Designing a minibinder for an Exiguobacterium DUF309 protein

The binder covers a mostly helical surface of a DUF309 domain-containing protein from Exiguobacterium, where aromatic and aliphatic side chains lie among glutamates, lysines and arginines. All structures and binding outcomes here come from computation, and none has been measured.

Target: MHPIEQFAFEFNVQQDYFECHEVLEELWQAGQRQDESLVALIQLAVARYHHRRGNVSGAMRTYPKAFRKLERHAGSLAGQGIDIPRLLALQPLFMQPDYTHIPLPLADGLEQRVNSLPIEPVQDLSFLRHKHLLRDRQDVITARQTALAARQKK

Starting binder, with three helices and 65 residues: RRLRRLFFRFFPNSDNDDDAYEIYMRYLLYRYSDDDGDDYDALQELRRFMERRGYDFDEFMRALQ

Each trial makes one or more mutations in the reference, the best binder so far.

Binder Ser14 grazes target Arg144, Tyr21 rests on target Phe18, His132 and Leu133, and Glu22 forms a salt bridge with target Arg53. What is the predicted binding outcome of S14N/Y21H/E22R?

A reduction. The binder shifts, His21 contacts target Phe18 and Tyr49, and Asn14 has no lasting partner. Arg22 puts a positive charge beside target Arg53, a plausible cost, though the mutations are not separated.

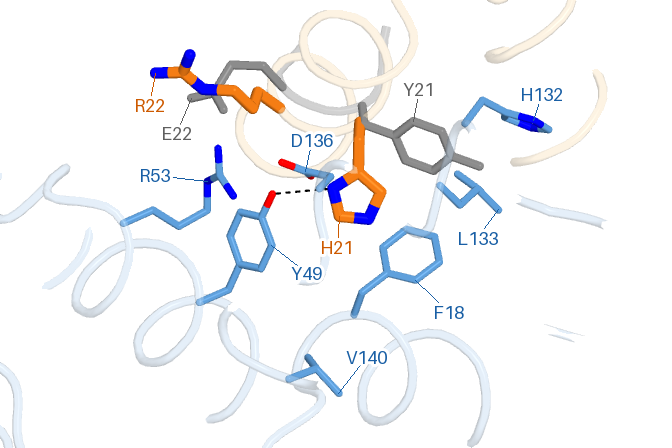
Y21H/E22R near target Phe18, Tyr49 and Arg53, with old side chains gray, new ones orange and target residues blue. Throughout, dashed lines are the polar contacts of just the one model drawn; only those that persist from model to model count as bonds in the text.

Is Y21R, replacing that same second-helix ring on target Phe18, His132 and Leu133, expected to bind better or worse?

About the same. Arg21 keeps only target Phe18, and as the binder shifts, its Glu22 gains a hydrogen bond to target Tyr49. A ring seems optional here.

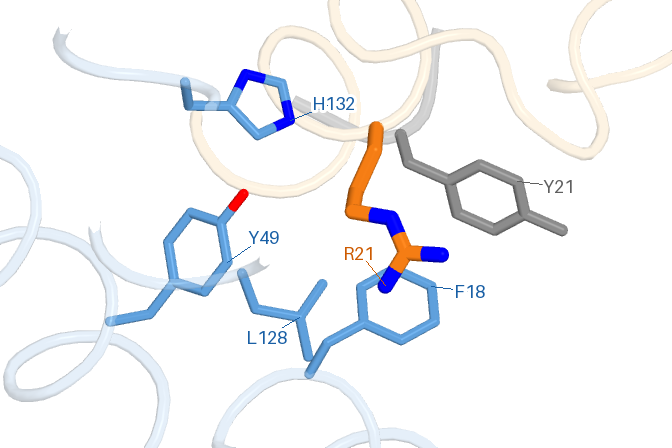
Y21R near target Phe18, Tyr49 and His132.

Binder Asp18 just brushes target Leu133. Does D18E raise, lower or preserve predicted binding?

It preserves it. The longer acid makes the same marginal contact.

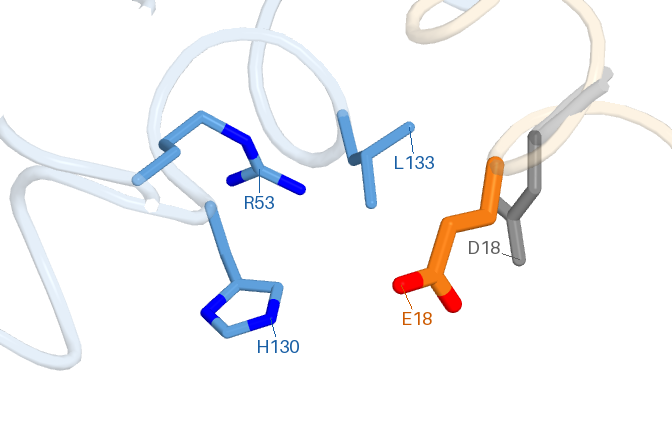
D18E near target Arg53, His130 and Leu133.

Binder Arg5 pairs with target Asp139, and Pro12 has a backbone hydrogen bond to target Arg144. Leu28 lies on target His21 and Val46, while Asp34 pairs with target Lys69 near target Glu36. What does R5I/P12I/L28I/D34W do to modelled binding?

It reduces it. Ile12 meets target Val140 and Ile28 keeps leucine's partners, but Ile5 and Trp34 give up salt bridges for little contact, which may explain the drop.

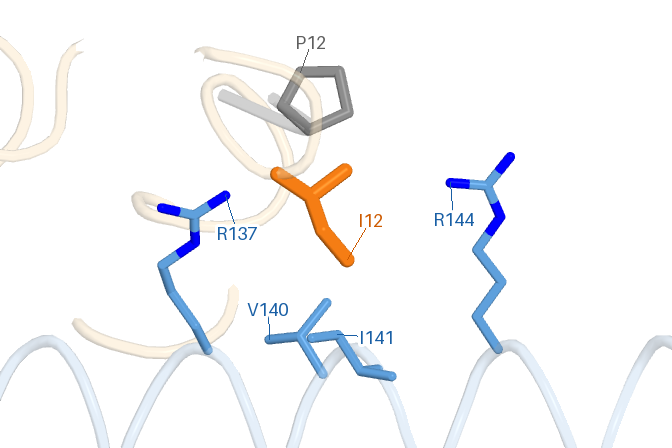
P12I near target Val140, Ile141 and Arg144.

Binder Tyr21 still touches target Phe18, His132 and Leu133. Arg31 pairs with target Glu25 but sits close to target Arg33, and Arg48 has no regular partner. Would Y21R/R31F/R48E be predicted to bind better or worse?

Better, and it becomes the reference. In a shifted pose, Phe31 lies against target Trp28, and Arg21 contacts target Phe18, Tyr49 and His130. Glu48 stays off the interface. Since Y21R alone was neutral, aromatic packing and relief of charge repulsion at position 31 are attractive explanations, but unproven.

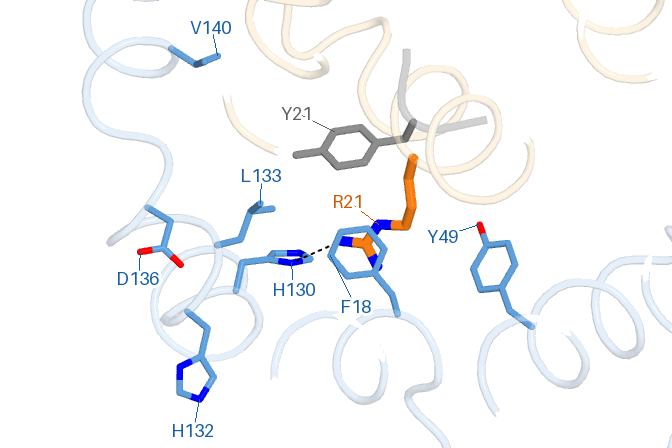
Y21R near target Phe18, Tyr49 and His130.

Along the binder's second helix, Glu22 engages target Tyr49 and Arg53, Met25 covers target Phe18, Val46 and Tyr49, and Leu29 covers target Val46, His50 and Gly58. Tyr32 nestles among target His21, Trp28, Ile42 and Gln43. Does E22M/M25S/L29Q/Y32D raise, lower or preserve computed binding?

It lowers it sharply. No reliable bound arrangement emerges. Making three large hydrophobic side chains polar, while removing a salt bridge, probably dismantles the center of the interface.

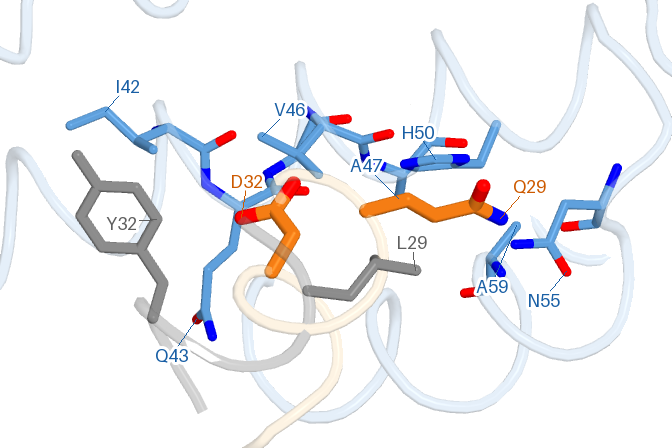
Y32D and L29Q, laid onto the reference pose, near target Ile42, Gln43, Val46 and His50.

Binder Arg1 skims target Glu25, Arg4 pairs with target Glu22 and touches His132 and Leu133, and the binder's own Glu22 bonds to target Tyr49 and Arg53. What outcome is predicted for R1F/R4E/E22F?

Weaker binding. Phe1 makes little contact, and Glu4 faces the like charge of target Glu22. Phe22 spreads over target Tyr49, His50, Arg53 and Asn55, but that packing apparently cannot offset the lost charge pairs.

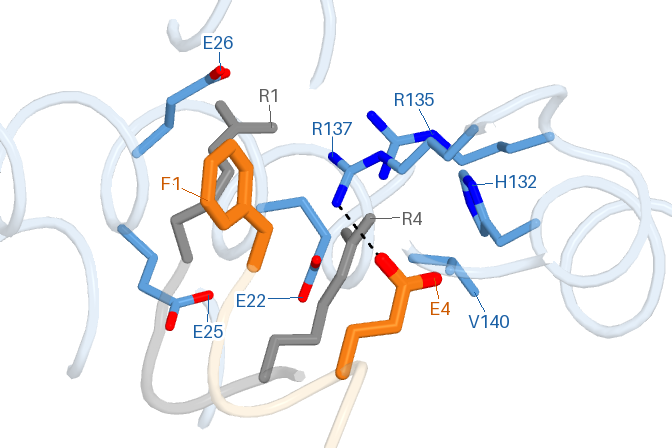
R4E and R1F near target Glu22, Glu25 and Glu26.

Binder Pro12 grazes target Val140. Tyr24 lies on target Phe18 and His21 and hydrogen bonds to target Glu22, while Arg26 touches target His50 and Asn55. Should P12R/Y24M/R26L bind better or worse in the model?

Worse. Arg12 finds no partner, Met24 retains only target Phe18, and Leu26 only target His50. Losing the tyrosine's ring and hydroxyl could matter, although any of the three mutations might contribute.

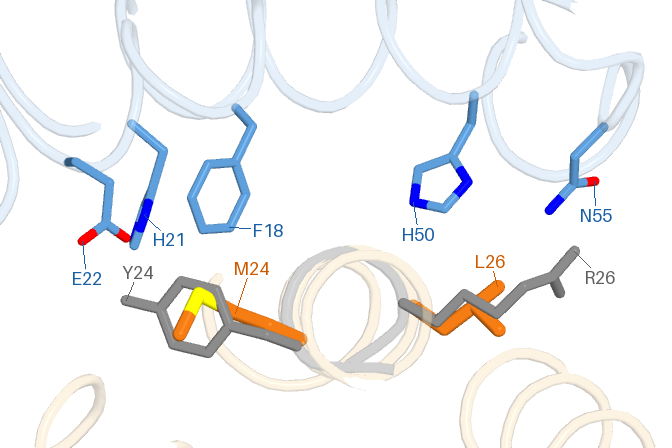
Y24M and R26L near target Phe18, Glu22 and His50.

In this reference, binder Asp18 forms a salt bridge with target Arg53. Does D18E now raise, lower or preserve predicted binding?

It preserves it. The pose shifts and Glu18 has no consistent contact, suggesting that this bridge is dispensable.

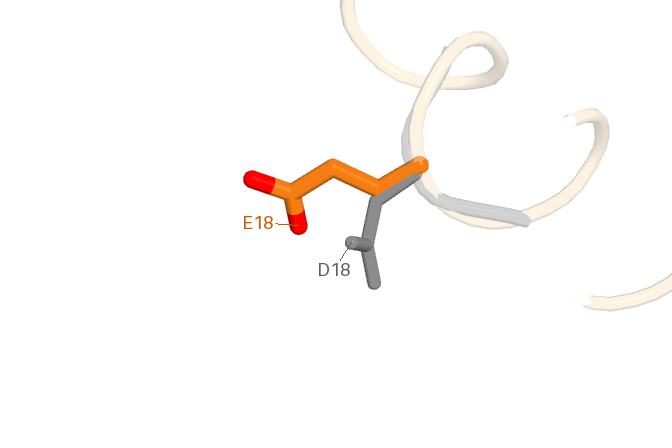
D18E, with no target residue close enough to be drawn.

Binder Arg2 has no stable contact, and Arg4 engages target Glu22, His132 and Leu133. Asp18 and Glu45 pair with target Arg53 and Arg61, respectively. What is the computed outcome of R2F/R4L/D18E/E45Q?

An improvement, and all four mutations carry forward. The binder resettles with Phe2 on target Gln29, its backbone bonded to target Glu25, and Leu4 on target Phe18 and Glu22. Glu18 pairs with target Arg53, and Gln45 hydrogen bonds to target Ser57. A better seated first helix may be responsible, since D18E alone changed little.

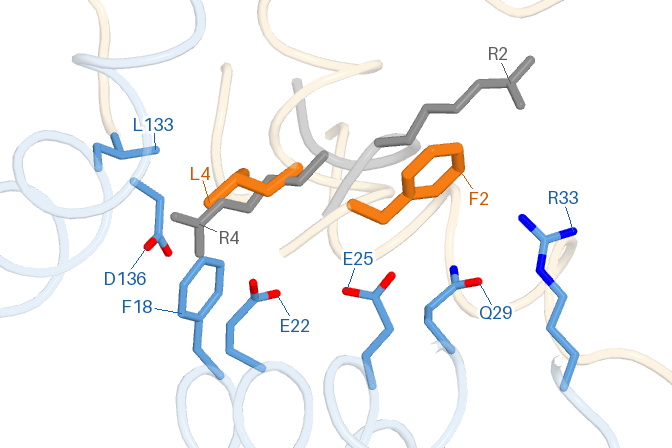
R4L and R2F near target Phe18, Glu22, Glu25 and Gln29.

Binder Arg21 now rests only on target Phe18. Is the reversion R21Y expected to bind better or worse?

Neither, so arginine stays. Tyr21 regains target His132 and Leu133, yet those contacts seem to add little.

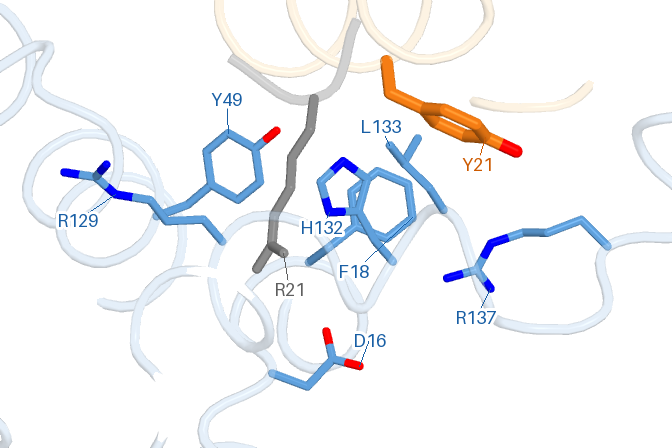
R21Y near target Phe18, His132 and Leu133.

Binder Arg1 makes backbone hydrogen bonds with target Glu22 and Glu25, Arg9 has no regular partner, and Tyr24 contacts target Phe18 and Glu22. Does R1Y/R9E/Y24M raise, lower or preserve modelled binding?

It lowers it greatly. Tyr1 touches target Glu26 but loses the bond to target Glu25, and Glu9 grazes target Val140. Met24 again lacks the hydrogen bond to target Glu22, a likely contributor.

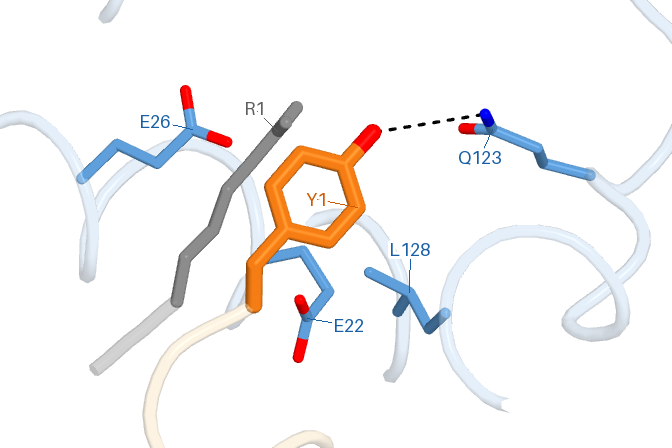
R1Y near target Glu22 and Glu26.

With binder Arg9 unengaged, Arg21 on target Phe18, and Tyr24 on target Phe18 and Glu22, what is predicted for R9N/R21M/Y24V?

A large reduction in binding. Asn9 brushes target Ala143 and Met21 gains neighbors, but Val24 scarcely reaches target Phe18, and binder Phe2 and Leu3 lose their backbone bonds to target Glu25. Every replacement of Tyr24 has fared worse, which suggests it matters, though none came alone.

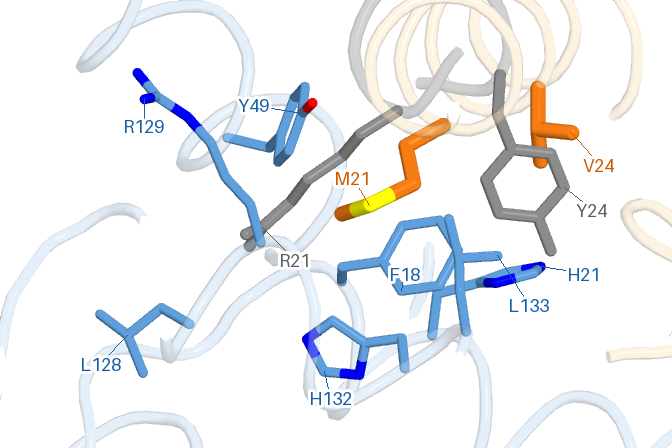
R21M and Y24V near target Phe18, His21 and Leu133.

Binder Asp17 has no lasting target contact. Would D17E bind better or worse by prediction?

About the same. Glu17 only skims target Phe127, consistent with a peripheral position.

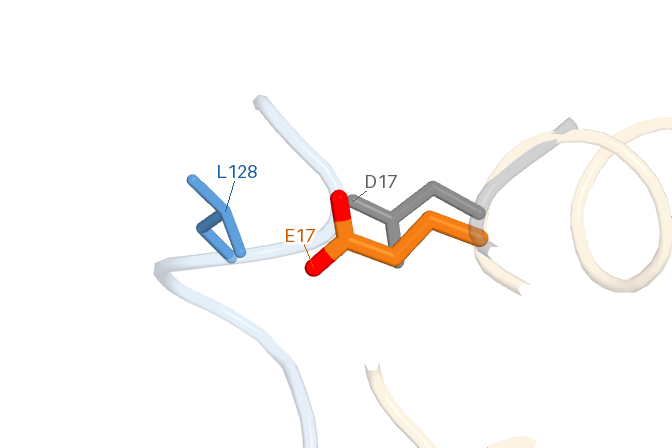
D17E near target Leu128.

Binder Arg21, Arg26 and Phe31 rest on target Phe18, His50 and Trp28, respectively, and Asp34 pairs with target Arg68 and Lys69. Does R21D/R26E/F31Q/D34K raise, lower or preserve expected binding?

It lowers it steeply. Glu26 keeps target His50 and bonds to target Asn55, but Asp21 and Gln31 hardly reach their partners, and Lys34 loses both salt bridges. Lost packing and a reversed charge by the basic patch probably add up.

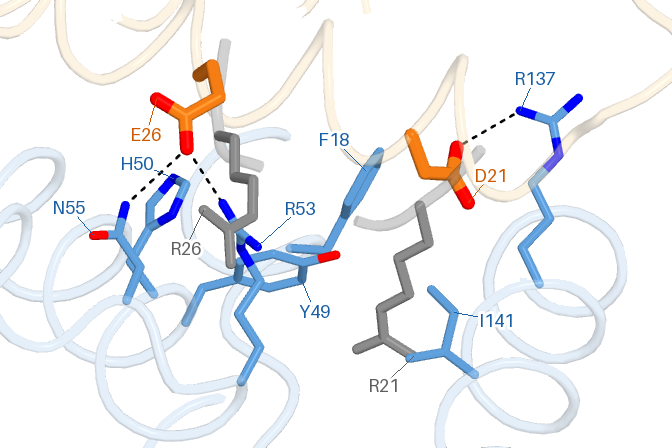
R21D and R26E near target Phe18, His50 and Asn55.

Binder Leu3 touches target Glu25 and bonds to it through the backbone, Arg26 lies on target His50, and Leu28 covers target His21 and Val46. What is the modelled outcome of L3M/R26S/L28K?

Much weaker binding. Met3 and Ser26 make only faint contact. Lys28 keeps leucine's partners and adds a salt bridge to target Glu25, but placing a charge against target Val46 may be costly, as may the lost backbone bonds at binder positions 2 and 3.

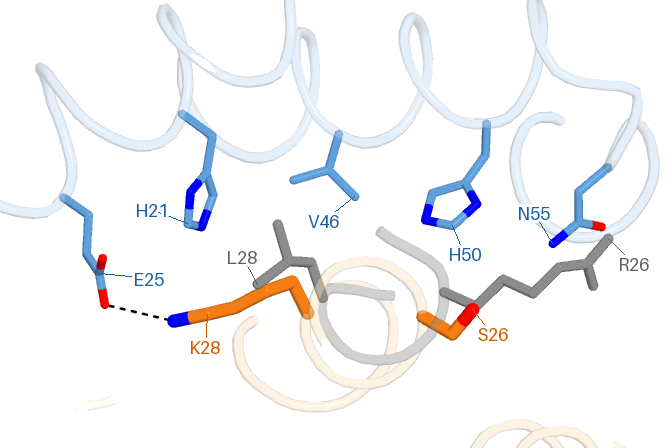
L28K and R26S near target His21, Glu25, Val46 and His50.

Binder Met25 sits on target Phe18 and Tyr49, with a backbone hydrogen bond to target His50. Is M25H predicted to bind better or worse?

Far worse. His25 keeps the same partners and binder Leu4 slips off target Phe18, so contacts alone explain little. A rigid, polar ring may fit this hydrophobic site less well than flexible methionine.

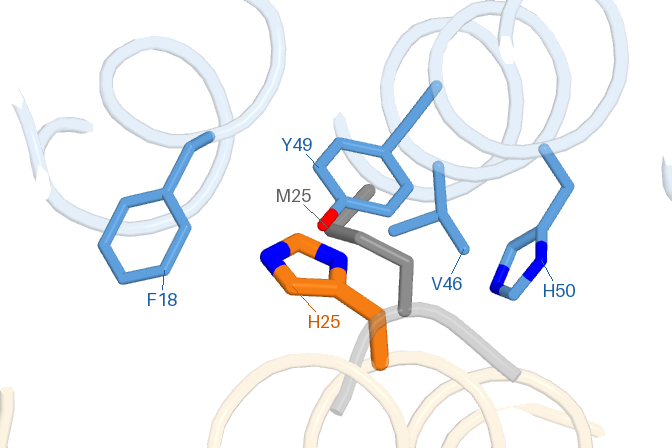
M25H near target Phe18, Val46, Tyr49 and His50.

Binder Arg26 leans on target His50. Does R26L alone raise, lower or preserve predicted binding?

It raises it, and the mutation is kept. Leu26 retains target His50, while binder Asp34 and Asp36 gain contacts with target Lys65 and binder Ser33 loses one. Leucine may supply the packing without a positive charge near target Arg53. The earlier drop with P12R/Y24M/R26L therefore probably came from the other mutations, although that reference differed.

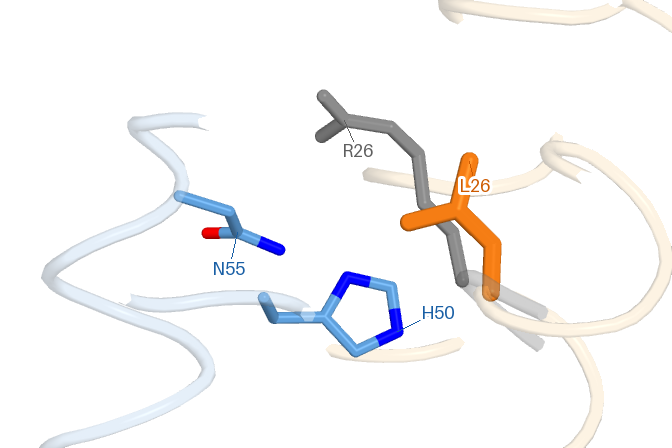
R26L near target His50 and Asn55.

The best design overall carries R2F/R4L/D18E/Y21R/R26L/R31F/E45Q/R48E and is predicted to bind far better than the starting binder, with a confidently modelled interface.

Final binder: RFLLRLFFRFFPNSDNDEDAREIYMLYLLYFYSDDDGDDYDALQQLREFMERRGYDFDEFMRALQ

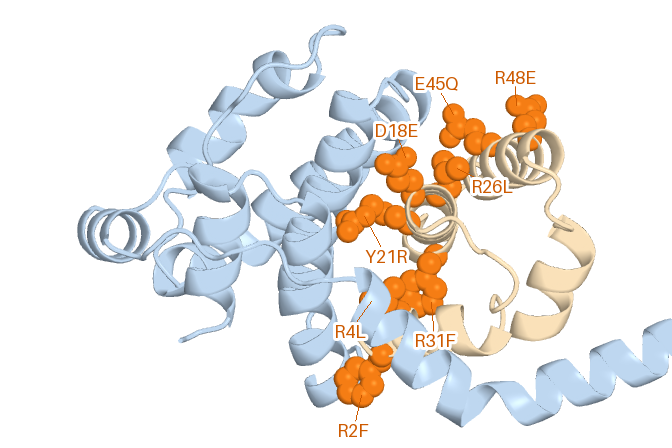
The final complex, with the target pale blue, the binder pale orange and side chains that differ from the start as orange spheres.

What does this target want from a binder?

The predictions favor a largely hydrophobic second helix. Binder Met25 lies on target Phe18 and Tyr49, Leu28 and Leu29 on target Val46, and Leu26 on target His50. Aromatic residues flank them: Tyr24 hydrogen bonds to target Glu22, and Phe31 and Tyr32 meet target Trp28. Only methionine at 25 and leucine at 26 are supported by single mutations, so the other preferences are less certain.

Around that center, the models favor binder Phe2 and Leu4 seating the first helix by target Gln29 and Phe18, binder Glu22 facing target Arg53, and aspartates at binder positions 34, 36 and 38 facing the patch of target Lys65, Arg68 and Lys69. Binder positions 17 and 18 accept either acid, and 21 takes tyrosine or arginine. The predictions argue against polar replacements in the hydrophobic center, giving up binder Tyr24, and setting like charges against target Glu22, Arg53 or the basic patch.